Antibody substitutions against a staphylococcal acetyltransferase

The target was the dihydrolipoyllysine-residue acetyltransferase component of the Staphylococcus pyruvate dehydrogenase complex.

Target sequence: MEITMPKLGESVHEGTIEQWLVSVGDHIDEYEPLCEVITDKVTAEVPSTISGTITEILVEAGQTVAIDTIICKIETADEKTNETTEEIQAKVDEHTQKSTKKASATVEQTSNC

Starting antibody Fv, numbered sequentially along its heavy (H:) and light (L:) chains: VH: QVQLVESGGGVVQPGRSLRLSCAASGFTFSDSNMHWVRQAPGKGLEWVAVIFKDGTPGYSVDSVKGRFTISRDNSKNTLFLQMNSLRAEDTAVYYCAKQFKPKGGPPYLFVWGQGTTVTVSS VL: QSVLTQPPSVSAAPGQKVTISCSGSSSNLRYLAVSWYQQLPGTAPKLLIYDNNKRPSGIPDRFSGSKSGTSTTLGITGLQTGDEADYYCGTFLFTRNSYVFGGGTKLTVL

Structure prediction before any mutation:
Amino acid sequence: MEITMPKLGESVHEGTIEQWLVSVGDHIDEYEPLCEVITDKVTAEVPSTISGTITEILVEAGQTVAIDTIICKIETADEKTNETTEEIQAKVDEHTQKSTKKASATVEQTSNC
Amino acid sequence: QVQLVESGGGVVQPGRSLRLSCAASGFTFSDSNMHWVRQAPGKGLEWVAVIFKDGTPGYSVDSVKGRFTISRDNSKNTLFLQMNSLRAEDTAVYYCAKQFKPKGGPPYLFVWGQGTTVTVSS
Amino acid sequence: QSVLTQPPSVSAAPGQKVTISCSGSSSNLRYLAVSWYQQLPGTAPKLLIYDNNKRPSGIPDRFSGSKSGTSTTLGITGLQTGDEADYYCGTFLFTRNSYVFGGGTKLTVL
């Protein structure tokens, strides 16, 4: 599922990612914050609209993008259950290629420190 | 305590291969993303590659793409770097590093190994 | 290539204070969180500061970090001869799951 830069006001045309609160591979629950954004000096959190795993981050912190630009992707358990082993390997290869432009598939999320 | 110990460095001719190993202890290896970072003689740090905790390879720096392969064996707590088609510019000390990601914060390279030296010369 | 700029060297006497800057080359780098690494001669890097200004356990409070605009600063007070090292700033890139390091700063304690 694709998550987009939300409209944070009636006259707002773009937003800047101020910081990411998650990275690729993190689990996120619905309503948990993904990032903080800033528009015209107003800072707001962007909550997740679904539960799942972050599979891509498409916009770096400090980048400004238009409203409705895809900023990250989240995969649910339902999306995973339809894949074969060959499709899983193709997605891994695609995620590796995308990391020359975009984020990779798996990150350390646990508190194992 | 958390420890990382690299091995497998040496002196090789251009075009040859080496395999580096990093033995990990003192933490649950399979819960951490792992990185390779290198340092050419008299130069600064250069990040090389990441592998995710489940063994999925991540991005690598453009200068090594297609030549170096990162891998891990979680049953043996070991990280690897297979270096093929070695070039003189790959001459460096190679460090493995353990990532830590705090809740709600960016990841950082928490613990580093002592490094292993790779020299590529004719 | 490095997008983080550090002075190549700094120096100060024992007991003095020194600062080491790390600045971005573009406007969006002001939003990236910076970590600092110490590399003593002949040794591996060690984490000193993460998330701009936070100290991991075991790092004395004479090491501090701050951020202003596109620039971050490592501060070292009460300089000791054992602080003579190379210091690197670094940041995580979320789109690539990678690290970028500054060029490093050699600290000489005279």
């Amino acid at each position: 599922m694709e998550i987009t830069m939300p409209k944070l006001g009636e006259s707002v045309h773009e937003g800047t990612i101020e910081q990411w609160l998650v990275s690729v591979g993190d689990h996120i629950d619905e309503y948990e914050p993904l990032c903080e954004v800033i528009t015209d000096k107003v800072t707001a959190e962007v909550p997740s609209t679904i539960s799942g795993t972050i599979t891509e981050i498409l916009v770096e912190a400090g980048q400004t993008v238009a409203i409705d630009t895809i900023i990250c992707k989240i995969e649910t358990a339902d999306e995973k259950t339809n894949e074969t082993t060959e499709e899983i390997q193709a997605k891994v290869d695609e995620h590796t290629q995308k990391s020359t432009k975009k984020a990779s598939a798996t990150v350390e999320q646990t508190s194992n420190c | 305590q958390v420890q990382l110990v690299e091995s497998g460095g040496g002196v090789v001719q251009p075009g040859r291969s080496l395999r580096l190993s990093c033995a990990a202890s003192g933490f649950t290896f399979s819960d951490s993303n792992m990185h390779w970072v290198r340092q050419a003689p008299g130069k600064g740090l250069e990040w090389v590659a990441v592998i995710f905790k489940d063994g999925t390879p991540g991005y690598s720096v453009d200068s090594v793409k297609g030549r170096f392969t990162i891998s891990r064996d979680n049953s043996k707590n070991t990280l690897f770097l297979q270096m093929n088609s070695l070039r003189a510019e790959d001459t460096a000390v190679y460090y493995c590093a353990k990532q830590f990601k705090p809740k709600g914060g960016p990841p950082y390279l928490f613990v580093w190994g002592q490094g292993t030296t790779v020299t590529v010369s004719s | 290539q490095s997008v983080l700029t550090q002075p190549p060297s700094v120096s100060a006497a024992p007991g003095q204070k020194v600062t080491i800057s790390c600045s971005g080359s573009s406007s969006n780098l002001r939003y990236l969180a910076v970590s600092w690494y110490q590399q003593l001669p002949g040794t591996a890097p060690k984490l000193l500061i993460y998330d701009n200004n936070k100290r991991p356990s075991g790092i004395p409070d004479r090491f501090s970090g701050s951020k202003s605009g596109t620039s971050t600063t490592l501060g070292i007070t009460g300089l000791q001869t054992g602080d003579e090292a190379d210091y690197y700033c670094g940041t995580f890139l979320f789109t690539r799951n990678s690290y970028v390091f500054g060029g490093g700063t050699k600290l000489t304690v005279l």

All structures and interface effects described here were computed, not measured.

The starting design served as the first reference. The first mutant changed H:Lys101 to Arg in CDR-H3, where the lysine lay against target Val22 and formed a salt bridge with target Asp26. The modelled interaction got weaker, and the antibody could not be placed reliably. Arginine kept the positive charge, so side-chain shape probably mattered too.

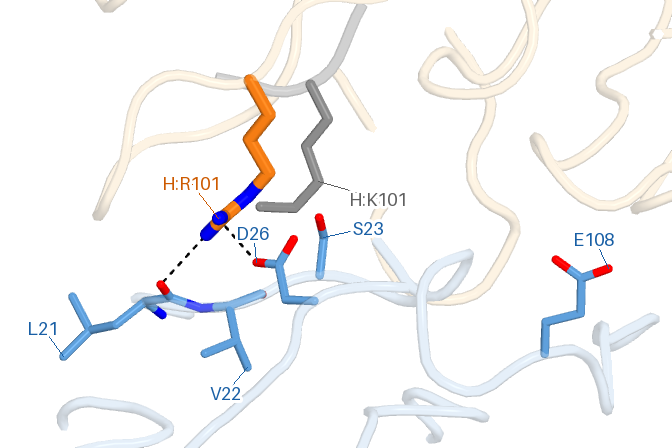
H:Lys101 to Arg, with the old side chain in gray, the new one in orange, and target residues including Val22 and Asp26 in blue. These views use one predicted model apiece and draw its polar contacts as dashes; the text follows the consensus of the predictions, so the two can differ.

Next door, H:Phe100 to Val replaced a ring that had no consistent target contact. The calculation disfavored it and left the binding position uncertain. Contacts did not explain this, although the ring may have supported CDR-H3.

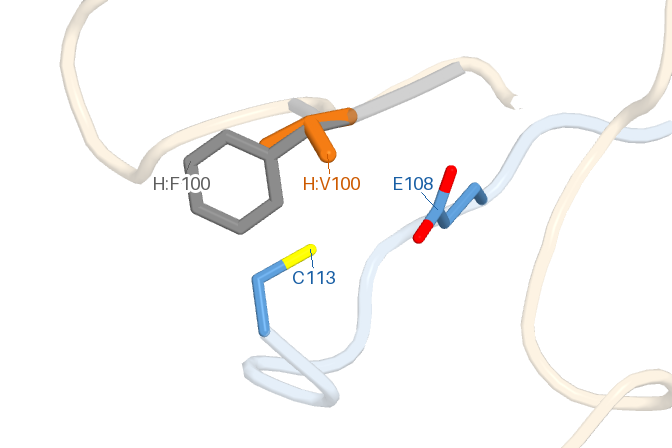
H:Phe100 to Val, overlaid on the reference pose, with target Glu108 and Cys113.

In CDR-L3, L:Leu93 to Tyr altered a residue resting against target Glu60. The result was a predicted loss, with no dependable model of the complex. The larger aromatic group may have fitted poorly.

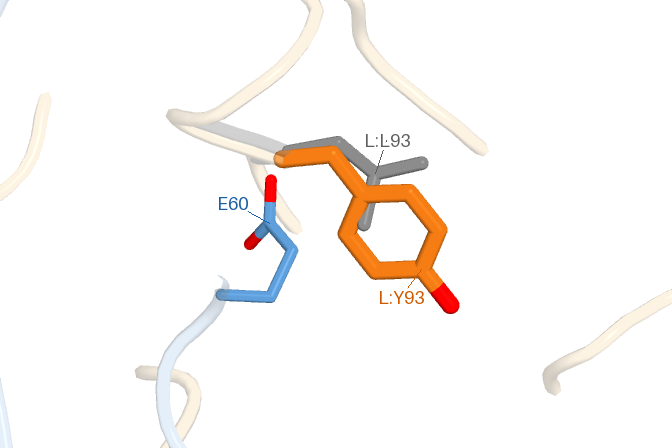
L:Leu93 to Tyr, overlaid on the reference pose, with target Glu60.

L:Arg96 to Ser removed a CDR-L3 charge that lacked a regular target partner. The modelled interaction weakened, and its geometry became unclear. No direct contact accounted for this; longer-range attraction to the acidic target was one possibility.

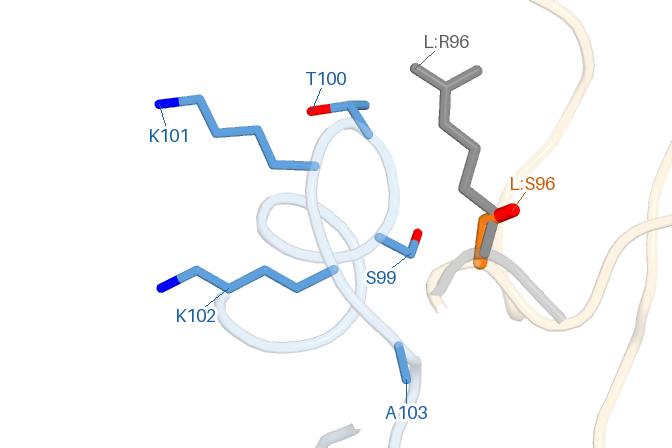
L:Arg96 to Ser, overlaid on the reference pose, with target Ser99 through Ala103.

L:Leu93 to Asn put a small polar amide in place of the leucine beside target Glu60. It was disfavored by the calculation, which gave no trustworthy placement. Together with the tyrosine mutant, this suggested that leucine's size and nonpolar character suited the position.

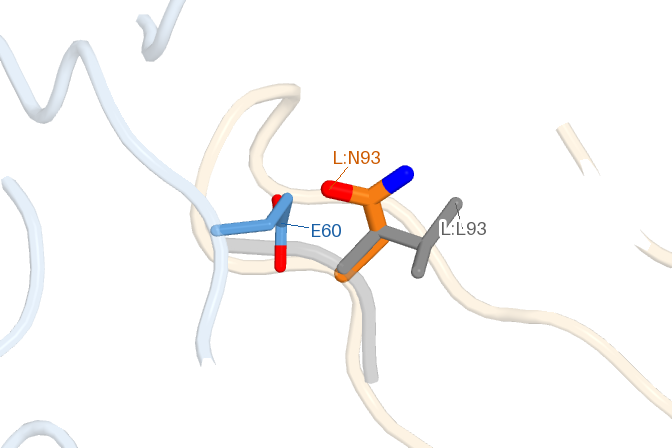
L:Leu93 to Asn, overlaid on the reference pose, with target Glu60.

In CDR-H2, H:Gly58 to Ala added a methyl group to a residue that only grazed target Ser104. This brought a predicted gain, and the mutant became the reference. The alanine held no lasting target contact, the antibody shifted, and L:Leu93 lost its contact with target Glu60. These changes did not explain the gain, though alanine may have restrained a flexible backbone.

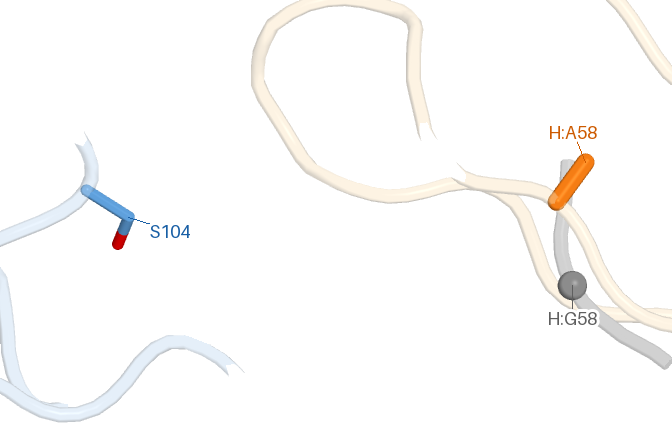
H:Gly58 to Ala, with target Ser104.

L:Asn97 to Leu changed the CDR-L3 residue lying against target Val24. The modelled interaction got much weaker, and no clear arrangement emerged. Although leucine is a natural partner for valine, the loop may have depended on asparagine's shape or hydrogen bonding.

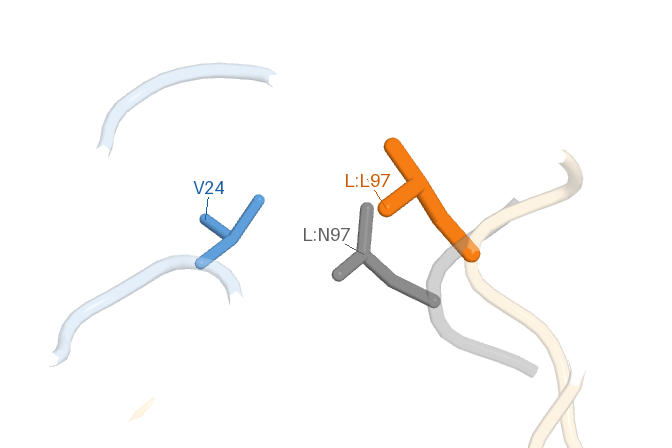
L:Asn97 to Leu, overlaid on the reference pose, with target Val24.

H:Lys101 to Ser shortened the side chain that formed the salt bridge with target Asp26. A large predicted loss followed, and the complex was poorly defined. Serine has neither lysine's charge nor its reach. Since arginine had also been disfavored, the site seemed to prefer a positive charge in lysine's particular geometry.

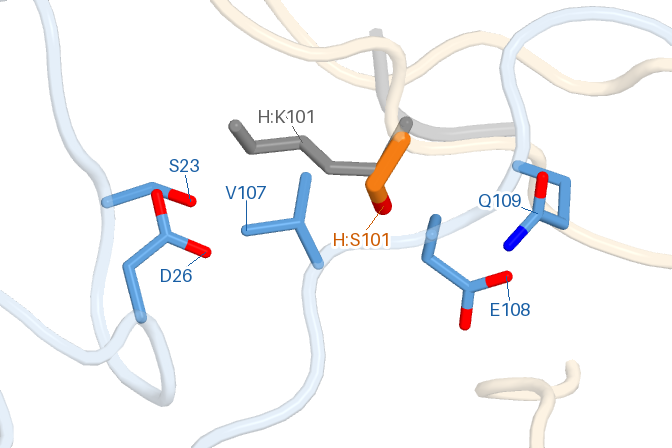
H:Lys101 to Ser, overlaid on the reference pose, with target residues including Ser23 and Asp26.

H:Pro102 to Lys replaced a CDR-H3 residue that made no sustained contact with the target. The modelled interaction became weaker. The antibody moved, and the lysine merely brushed target Val107, probably too little to offset losing proline's constraint on the loop.

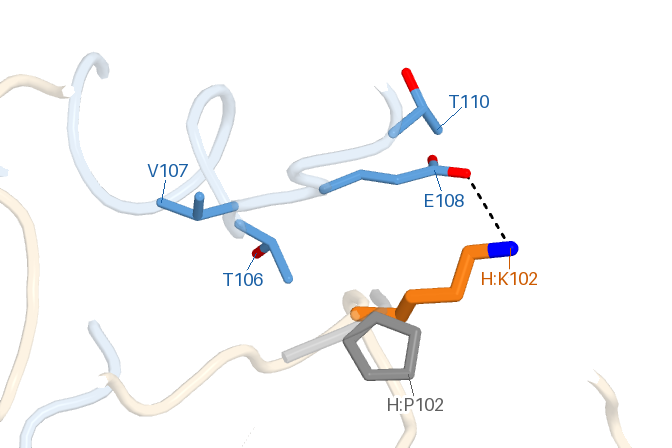
H:Pro102 to Lys, with target Thr106, Val107, Glu108 and Thr110.

At the base of CDR-H3, H:Lys98 to Arg exchanged basic residues at a position with no persistent target contact. The prediction was essentially unchanged, and the reference was kept. Arginine found no partner either, but in a shifted pose H:Lys103 formed a salt bridge with target Glu32, and the backbones of H:Gly104 and target Leu21 shared a hydrogen bond. Added contacts thus did not guarantee a predicted gain.

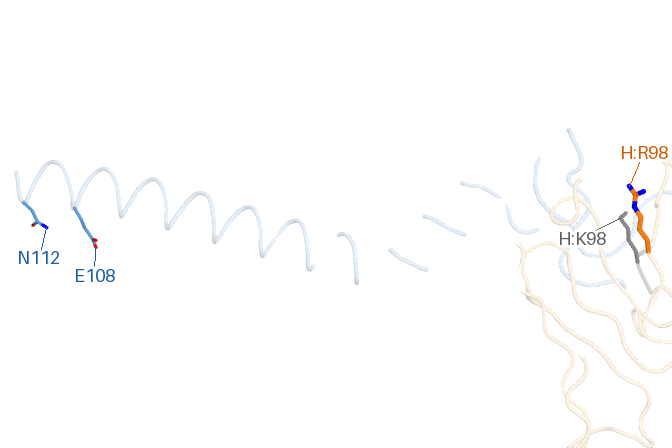
H:Lys98 to Arg, with target Glu108 and Asn112.

H:Pro102 to Leu put a hydrophobic side chain in place of the noncontacting proline. The calculation strongly disfavored it and could not settle on a placement. With both a charged and a nonpolar replacement disfavored, proline's effect on loop shape was the likeliest explanation.

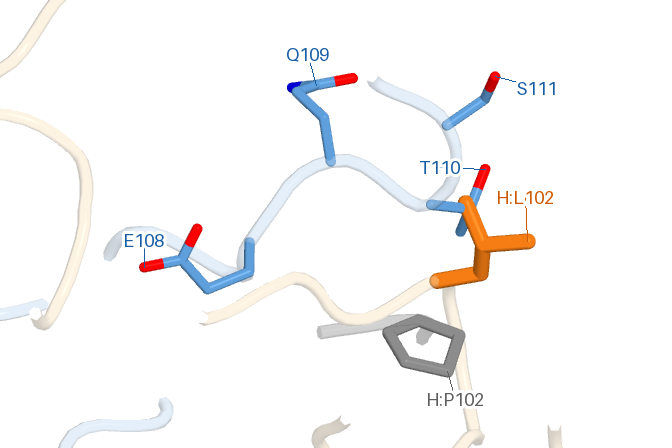
H:Pro102 to Leu, overlaid on the reference pose, with target Glu108 through Ser111.

H:Lys103 to Phe changed the next CDR-H3 residue, which had no stable target partner in the reference. The predicted loss was large, and the binding geometry was unresolved. The reference contacts offered no reason, but a flexible cation may have suited this acidic target better than an aromatic ring.

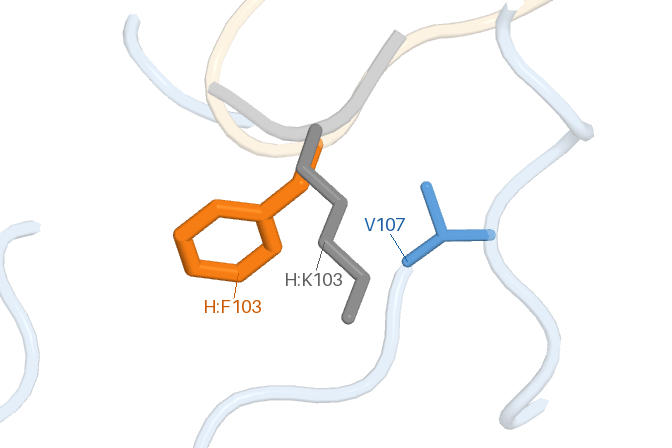
H:Lys103 to Phe, overlaid on the reference pose, with target Val107.

In CDR-L3, L:Thr95 to Pro replaced a residue that lay along target Ile57, Leu58, Val59 and Glu60 and hydrogen-bonded to that glutamate, partly through backbone. The modelled interaction was far weaker, with no reliable bound structure. Proline lacks both a backbone NH and a hydroxyl, so it probably disrupted this bonding.

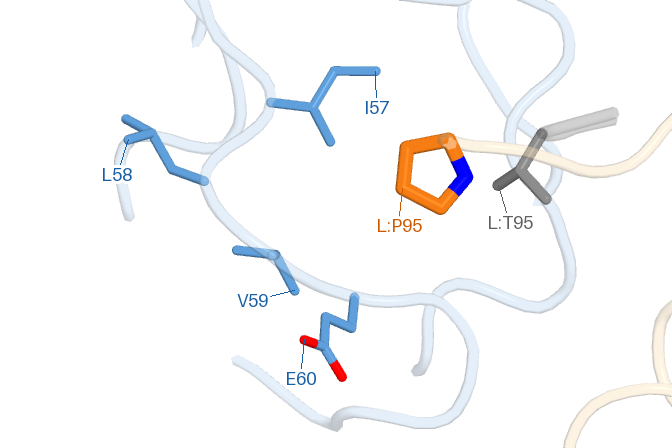
L:Thr95 to Pro, with target Ile57 through Glu60.

L:Phe94 to Gly removed the neighboring ring, which nestled against target Trp20, Val22, Ser23 and Ile57 while the residue made a backbone hydrogen bond to target Glu60. This was heavily disfavored by the calculation, and the antibody's position became uncertain. Glycine presumably left the largely hydrophobic patch uncovered and loosened the loop.

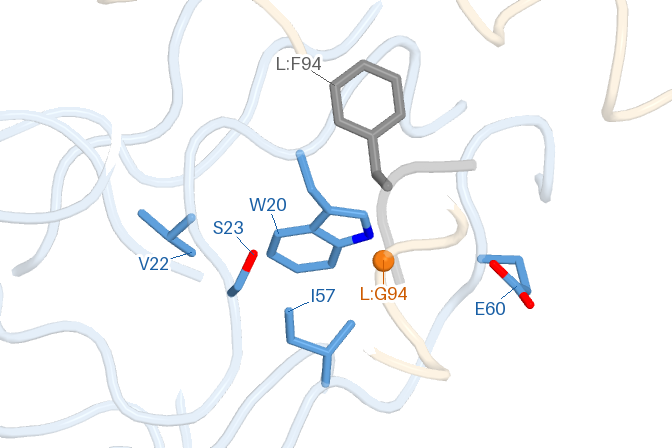
L:Phe94 to Gly, with target Trp20, Val22, Ser23, Ile57 and Glu60.

In CDR-H1, H:Ser32 to Tyr enlarged a residue that did not consistently touch the target. The modelled interaction got much stronger, and this mutant, still carrying H:Ala58, became the reference. Tyrosine made no lasting target contact either, but the antibody shifted and L:Leu93 again met target Glu60. The benefit was probably indirect, perhaps through packing among the antibody's own loops.

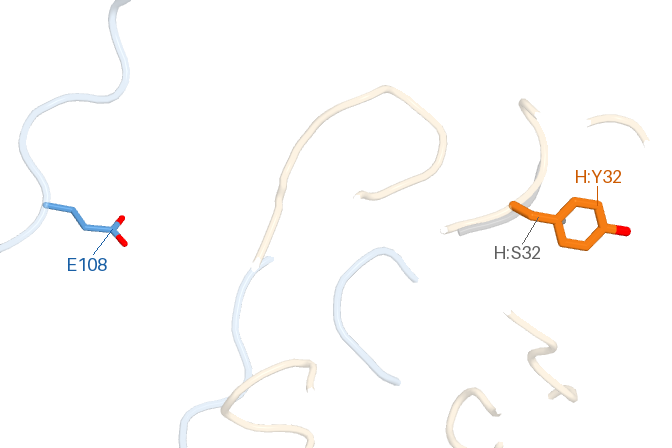
H:Ser32 to Tyr, with target Glu108.

L:Phe94 to Tyr added a hydroxyl to the ring seated on target Trp20, Val22, Ser23 and Ile57. The calculation rated the two about equally, so phenylalanine stayed. In a shifted pose, tyrosine lost target Val22 but kept the other contacts and the backbone hydrogen bond to target Glu60. Set beside the glycine result, this pointed to the aromatic ring as the important feature.

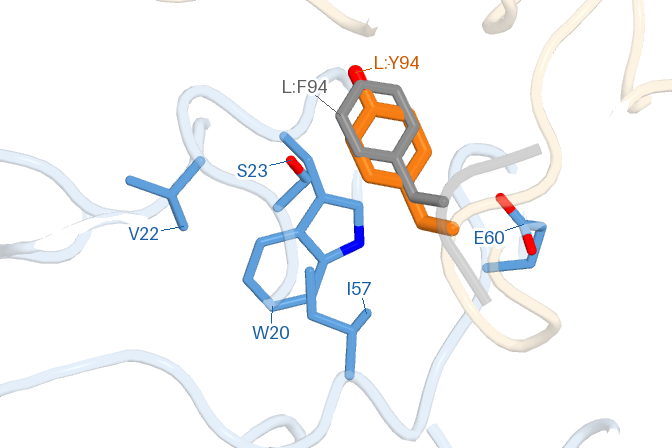
L:Phe94 to Tyr, with target Trp20, Val22, Ser23, Ile57 and Glu60.

H:Pro57 to Met changed a CDR-H2 residue with no regular target contact. It gave a predicted gain and was carried forward. Methionine reached target Val24, and its long, flexible side chain likely extended the hydrophobic packing on that target loop.

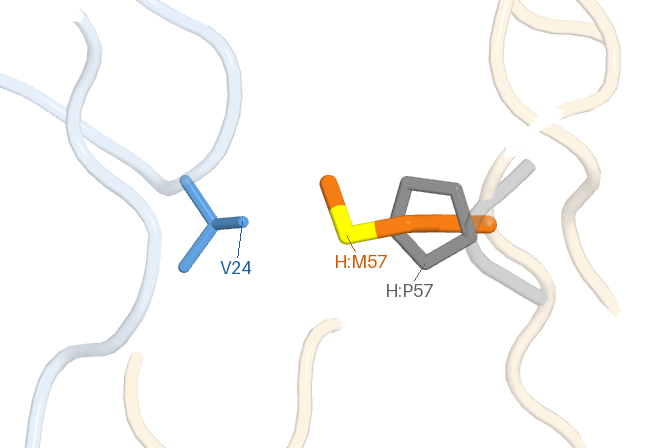
H:Pro57 to Met, with target Val24.

The best design combined H:Ser32 to Tyr, H:Pro57 to Met and H:Gly58 to Ala. Its modelled interaction was much stronger than that of the start, and its interface was predicted with confidence.

Final sequence: VH: QVQLVESGGGVVQPGRSLRLSCAASGFTFSDYNMHWVRQAPGKGLEWVAVIFKDGTMAYSVDSVKGRFTISRDNSKNTLFLQMNSLRAEDTAVYYCAKQFKPKGGPPYLFVWGQGTTVTVSS VL: QSVLTQPPSVSAAPGQKVTISCSGSSSNLRYLAVSWYQQLPGTAPKLLIYDNNKRPSGIPDRFSGSKSGTSTTLGITGLQTGDEADYYCGTFLFTRNSYVFGGGTKLTVL

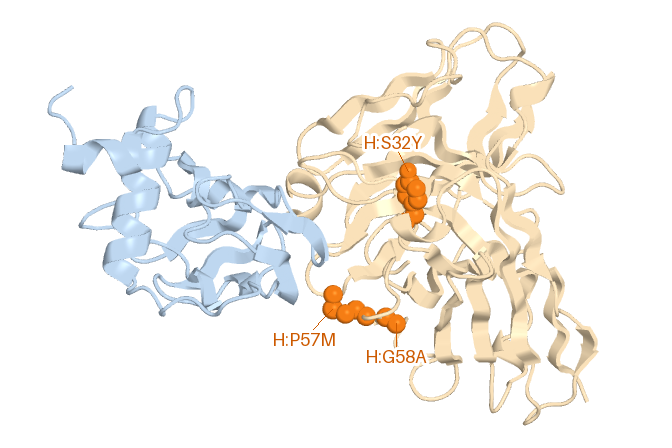
The final complex, with the target in pale blue, the antibody in pale orange, and H:Tyr32, H:Met57 and H:Ala58 as orange spheres.

Against this target, the predictions favored an interface centered on CDR-L3. An aromatic ring at L:94 covered the patch around target Trp20 and Ile57, L:Thr95 hydrogen-bonded to target Glu60, and aliphatic L:Leu93 rested against the same glutamate. Target Val24 was met by polar L:Asn97 and by hydrophobic H:Met57 and H:Phe52, while target Asp26 was best paired with lysine at H:101. L:Tyr31 lay against target Glu18, Ala61 and Gly62, although neither it nor H:Phe52 was varied.

Away from direct contact, the calculations favored tyrosine at H:32 and alanine at H:58. They argued against removing the L:94 ring, putting proline at L:95 or leucine at L:97, and replacing H:Lys101 or L:Leu93. They also warned against treating noncontacting loop residues as free to change, since every substitution tried at H:Phe100, H:Pro102, H:Lys103 and L:Arg96 brought a predicted loss.